The target is a plasmid stabilization system protein from Gammaproteobacteria.

Target sequence: MEKQVTFEYTLTVKLCIDTIAGFLRRVDVEPRPVIADILTEFERTVGQFPLGCQICPELLKIGCARYREFNHAEGYRVLYSVDGTLVTAHAVLSHRQDIQQLLFKRLIMV

Starting binder: SPVFSRSEFLKFYLKPDFEKIKALMAQLPPEQREKYEKMLEAAKEAADRGDDKETAAIVAEAEKELIEAIKAQNQ

In silico complex, binder last:
Amino acid sequence: MEKQVTFEYTLTVKLCIDTIAGFLRRVDVEPRPVIADILTEFERTVGQFPLGCQICPELLKIGCARYREFNHAEGYRVLYSVDGTLVTAHAVLSHRQDIQQLLFKRLIMV
Amino acid sequence: SPVFSRSEFLKFYLKPDFEKIKALMAQLPPEQREKYEKMLEAAKEAADRGDDKETAAIVAEAEKELIEAIKAQNQ
Repeated sequence: MEKQVTFEYTLTVKLCIDTIAGFLRRVDVEPRPVIADILTEFERTVGQFPLGCQICPELLKIGCARYREFNHAEGYRVLYSVDGTLVTAHAVLSHRQDIQQLLFKRLIMV
Repeated sequence: SPVFSRSEFLKFYLKPDFEKIKALMAQLPPEQREKYEKMLEAAKEAADRGDDKETAAIVAEAEKELIEAIKAQNQ
């Protein structure tokens, strides 16, 4: 019997999404369809194979294997962790934001 | 740290959009508001199902139409 994957989202993800939406509006791109596509594709891909995405390389280099990354076509990354059938999204990185900014702001913890 | 289900998260991150739509509706005569109240209810139902794309589409359409209606009212 196949167990169903459950998704949770942290407050940090909301903060990341607000930042991405602000940038998209400044460049005259409607943010809501972009954000919806990121989350829909994240859940579709990771729900099928929760352990299928690579461990975040930047974090692995400093000894942290807790976070995997889903890479969206537009260059967004969703950092997530897996505990059994529970997937927790911890952050969304744009190409304007890297892992070091998240660590500096303490939006994720190693 | 608090965590949210997808439907809770969707409603949480779109809360400012819902509030903006309510504020725009208040600028119209009451008899013109029913359409948008129904659109907001449809968006909440879509969010309860975790349907990000439908929720976002309804919110975007409501916002666009309200802005246009307010502009027409002010001409």

All structures and binding effects described here are inferred by computation, and none is measured.

The first mutant is F9Y, in helix 1 of the binder, where the phenylalanine nestles among target Y9, V13, K14, I17 and L39. Predicted affinity falls relative to the starting design. The mutant has no reliable modelled placement, so its contacts are unknown, but a hydroxyl is plausibly costly to bury in this largely nonpolar pocket. The starting design remains the current lead.

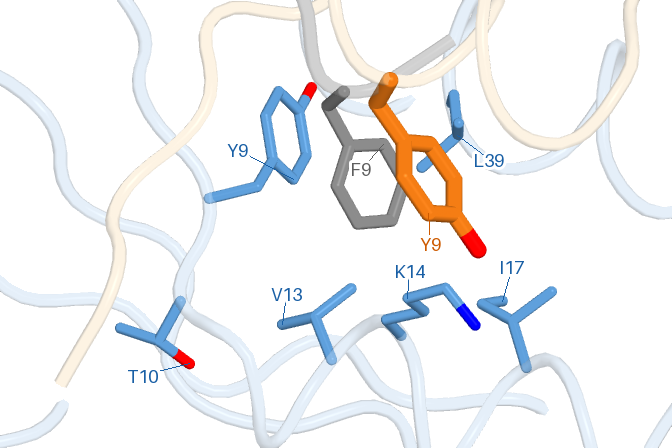
F9Y with target Y9, T10, V13, K14, I17 and L39, showing the old side chain in gray, the new one in orange and target residues in blue. These views use one predicted model apiece and draw its polar contacts as dashes; the text follows the consensus of the predictions, so the two can differ.

D17F, further along helix 1, replaces an aspartate that forms a salt bridge with target R32. The swap is predicted to be harmful and is dropped. This complex is also too uncertain to inspect, though losing the charge pair is a likely cause.

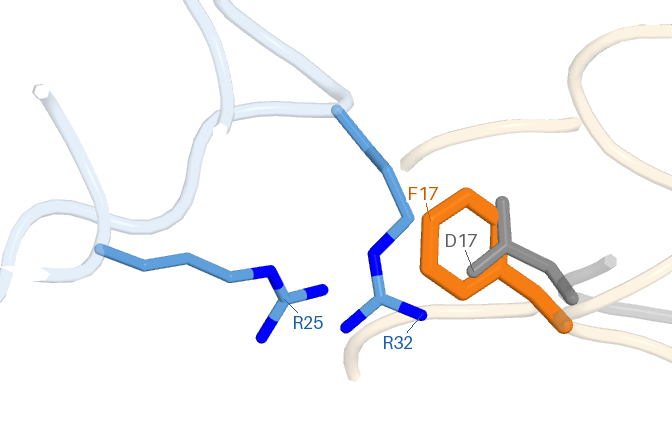
D17F with target R25 and R32.

Y13W changes a helix 1 tyrosine that rests against target K14, I17 and I35. This mutant is expected to be a stronger binder and becomes the current lead. Tryptophan keeps those partners and also reaches target R32 and A36, while binder R6 loses contact with target Y9. The larger ring probably helps by covering more of the target's helical surface.

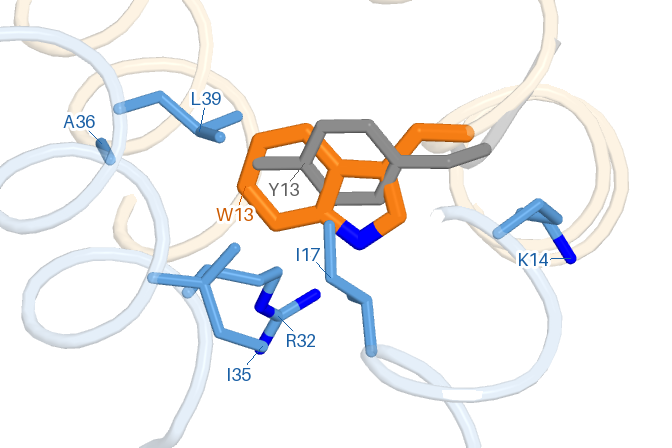
Y13W with target K14, I17, R32, I35, A36 and L39.

Next door, L14W replaces a leucine that leans on target R32. Predicted affinity falls sharply, so the leucine stays. No dependable structure of the complex emerges. One possibility is that the bulky ring cannot fit beside target R32 and binder W13.

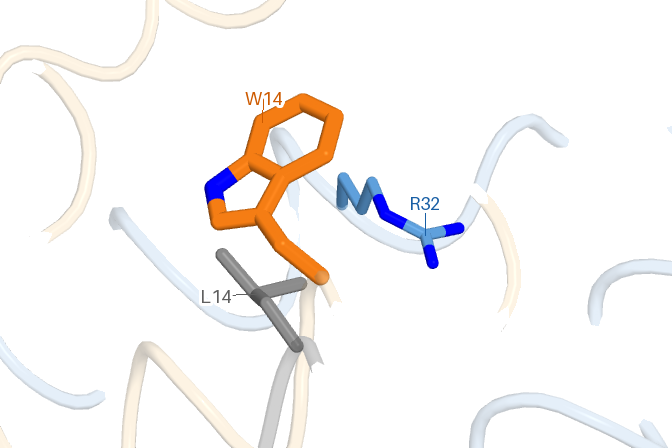
L14W with target R32.

In helix 3, A56V enlarges an alanine that also touches target R32. Predicted affinity rises, and the current lead now carries Y13W and A56V. Valine retains that contact and adds target P33, although binder V59 eases away from R32. A small branched side chain seems to fill spare room against this target helix.

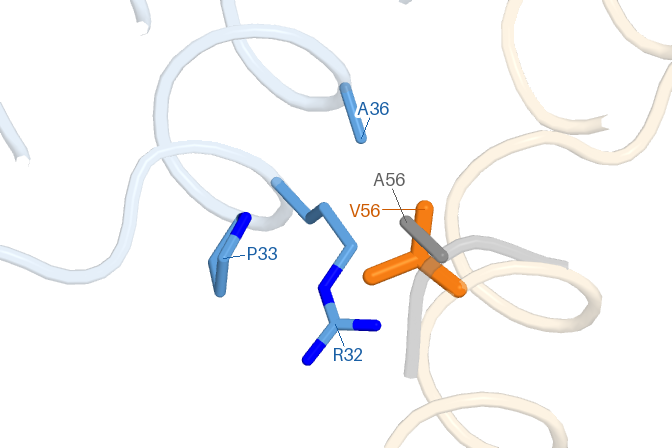
A56V with target R32, P33 and A36.

F9V puts a valine in place of the helix 1 ring seated among target Y9, V13, K14, I17 and L39. The mutant is expected to be a much weaker binder and is set aside. Of those partners, valine reaches only Y9. Binder F12 also loses target L11, and binder W13 loses target A36. Binder F4 and V59 pick up contacts, but these apparently cannot make up for an underfilled pocket.

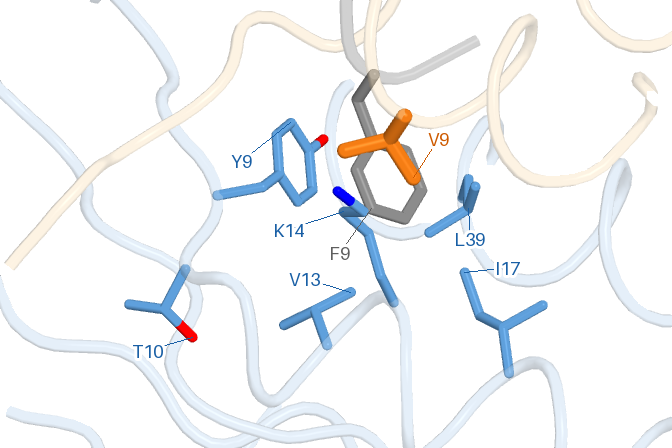
F9V with target Y9, T10, V13, K14, I17 and L39.

F4M lies in the binder's N-terminal loop, where F4 makes a backbone hydrogen bond to the target strand at Y9. The swap is predicted to be harmless, with no clear gain, so F4 stays. Methionine preserves the bond and touches target L11. Such tolerance makes sense for an interaction between main-chain atoms.

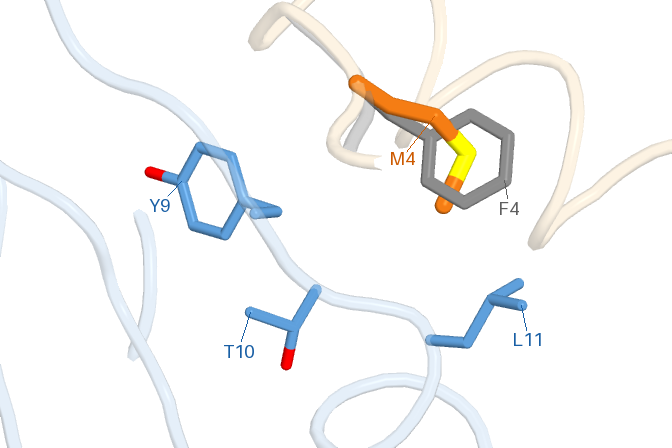
F4M with target Y9, T10 and L11.

F9H exchanges the phenylalanine lying against target Y9, V13, K14, I17 and L39 for a different ring. Predicted affinity falls, and the current lead is unchanged. Histidine holds on to only Y9 and V13, while binder F4 gains target L11. Taken with the tyrosine and valine mutants, this suggests that the pocket needs both bulk and a nonpolar surface.

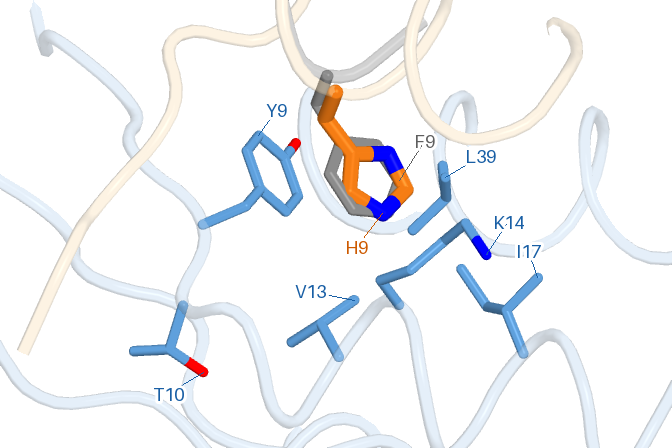
F9H with target Y9, T10, V13, K14, I17 and L39.

D52A trims a helix 3 aspartate that sits against target A36. It is predicted to be very helpful and joins Y13W and A56V in the current lead. Alanine still touches A36. Further away, binder P2 now meets target L11 and forms a backbone hydrogen bond with it, and binder R6 gains target F7. The swap may spare a carboxylate from partial burial near the target's acidic D37, though the new contacts elsewhere could also contribute.

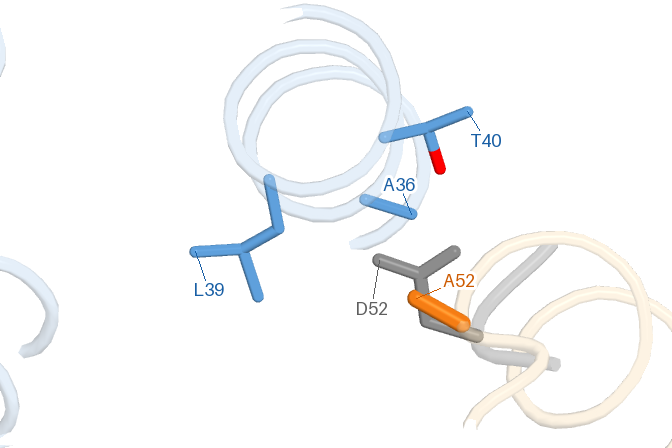
D52A with target A36, L39 and T40.

Back in the loop, V3T alters a valine in contact with target E8. Predicted affinity is about the same, and the swap is not kept. Threonine still touches E8 and adds a hydrogen bond to it, but binder P2 loses its hold on target L11. The gain and loss may cancel, and an exposed hydrogen bond is often worth little because water competes for it.

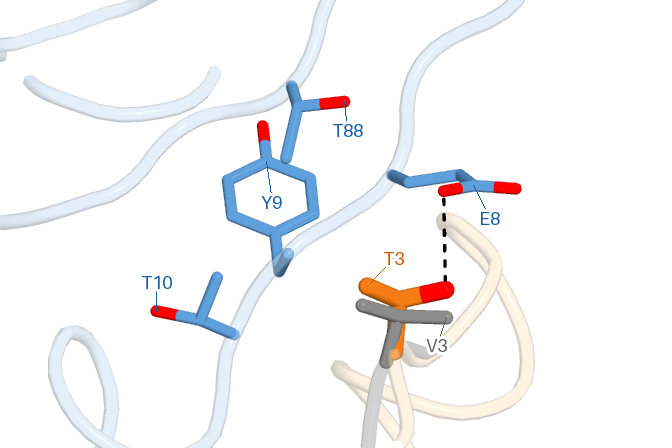
V3T with target E8, Y9, T10 and T88.

F12L replaces a helix 1 phenylalanine that lies across target L11 and K14. It is predicted to be harmless but offers no advantage, so F12 remains. Leucine keeps only K14, while binder V3 picks up target T10. The ring here appears less important than the one at binder position 9.

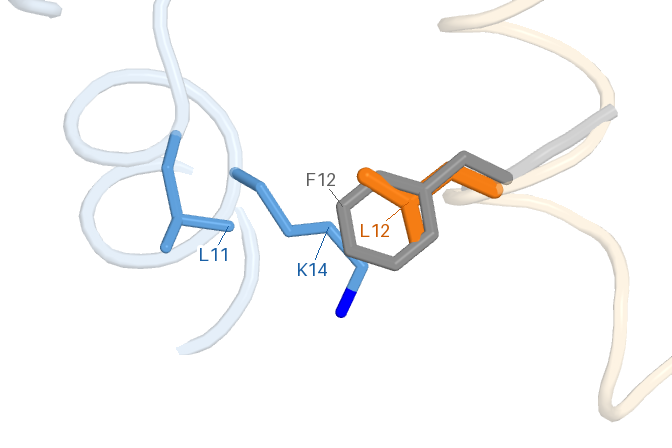
F12L with target L11 and K14.

A26E adds a charge at a helix 1 position with no persistent target contact. Predicted affinity holds steady, and the alanine is retained. Glutamate makes no lasting contact either, which probably explains the result. A salt bridge appears between binder K53 and target E41, without evident benefit.

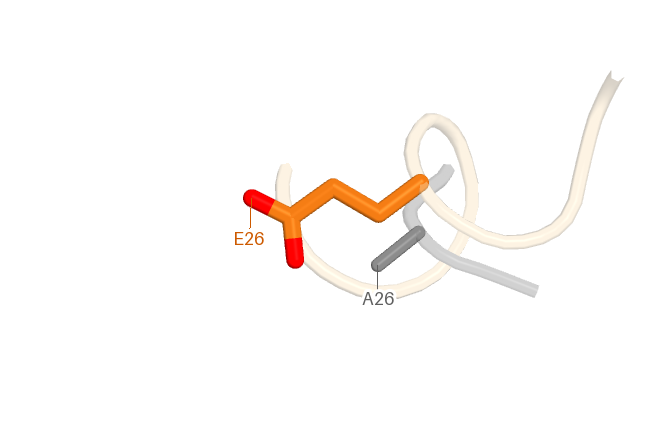
A26E, with no target residue near enough to be drawn.

V59E changes a helix 3 valine that only grazes target R32. This mutant is expected to be a far weaker binder and is discarded. The glutamate does form a salt bridge with R32, and binder W13 gains a backbone hydrogen bond to the same arginine. However, binder F9, F12 and K53 lose their contacts with target L39, L11 and A36, respectively. Since binder D17 and E63 already pair with R32, another acid may crowd the site with negative charge and disturb the nonpolar packing.

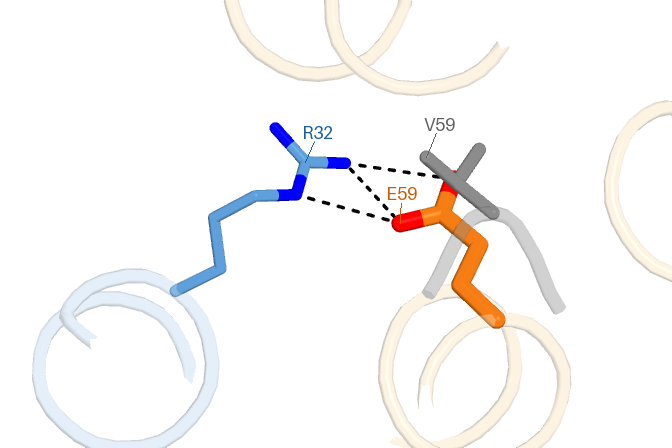
V59E with target R32.

R6L removes a helix 1 arginine that touches target F7 and forms a salt bridge with target E43. The swap is predicted to be harmless, and the current lead stands. Leucine lies against target Y9 and E43, while binder P2 lets go of target L11 and binder F4 of target T10. The new packing may offset these losses, or the salt bridge may have contributed little.

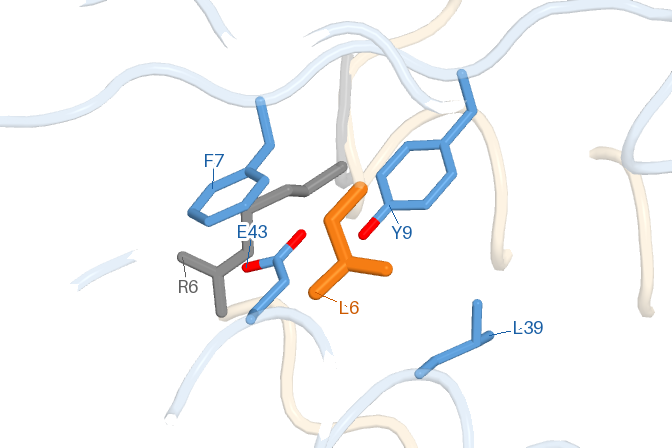
R6L with target F7, Y9, L39 and E43.

F4L changes the loop phenylalanine, which in the current lead touches target T10 and L11 and bonds to the backbone of target Y9. Predicted affinity is essentially unchanged, so F4 is kept. Leucine maintains the bond and the L11 contact, and binder V3 takes over at target T10. As with methionine, the backbone seems to matter more than the exact hydrophobic side chain.

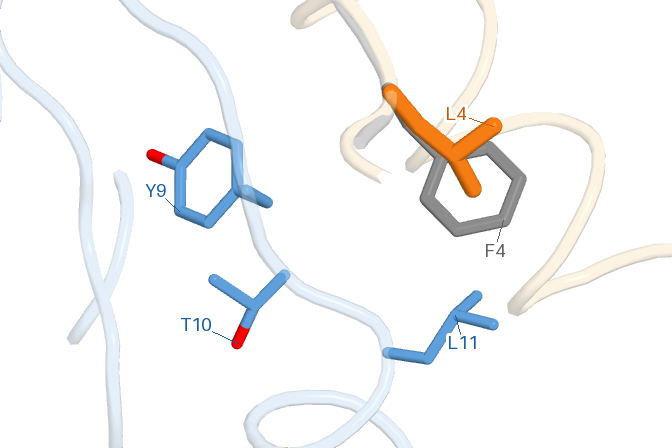
F4L with target Y9, T10 and L11.

S5N replaces a loop serine that just brushes target F7. The mutant is expected to bind about as well as the current lead and is not carried forward. Asparagine's contact with F7 is equally marginal, so it probably has little chance to affect the interface.

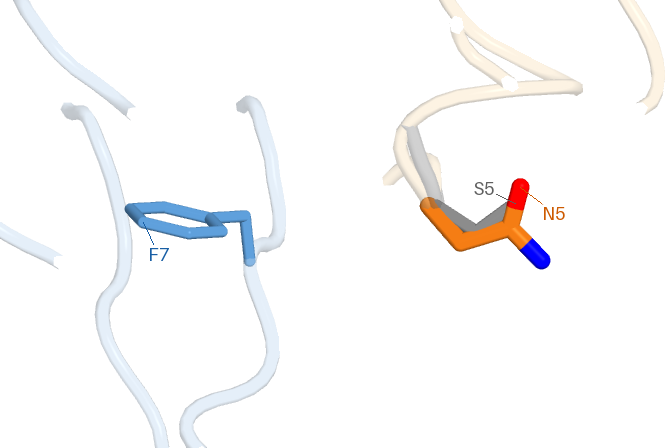
S5N with target F7.

The best design of the series combines Y13W, D52A and A56V, and it is expected to be a much stronger binder than the starting design. Its interface is modelled with confidence.

Final binder: SPVFSRSEFLKFWLKPDFEKIKALMAQLPPEQREKYEKMLEAAKEAADRGDAKETVAIVAEAEKELIEAIKAQNQ

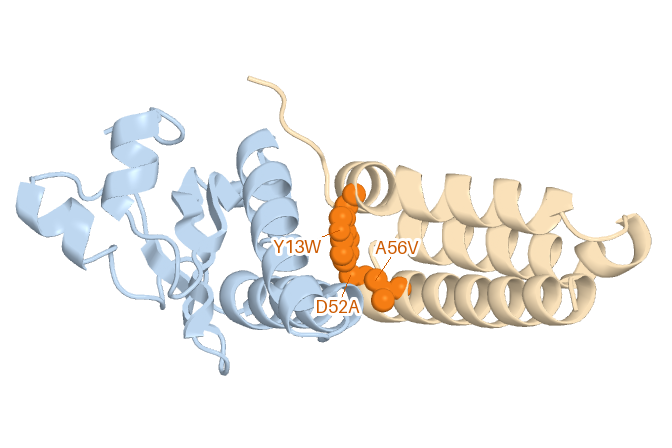
The final complex, with the target in pale blue, the binder in pale orange and the side chains from Y13W, D52A and A56V as orange spheres.

Against this target, the predictions favor aromatic anchors on binder helix 1. Position 9 prefers phenylalanine in the pocket formed by target Y9, V13, K14, I17 and L39, and position 13 prefers tryptophan reaching from target K14 and I17 across to R32 and A36. On helix 3 they favor compact nonpolar residues, with alanine at 52 against target A36 and valine at 56 against target R32 and P33.

They also favor keeping binder D17 paired with target R32. The salt bridges from binder E63 to target R32 and from binder K53 to target D37 persist in the final model, but no swap tests them. The binder's loop holds the target strand through backbone hydrogen bonds, and the swaps tried at binder positions 3, 4, 5, 6, 12 and 26 make little predicted difference. What the predictions disfavor in the binder is a smaller or more polar residue at 9, tryptophan at 14, phenylalanine in place of the acid at 17, and an acid at 52 or 59, even when the one at 59 forms a new salt bridge.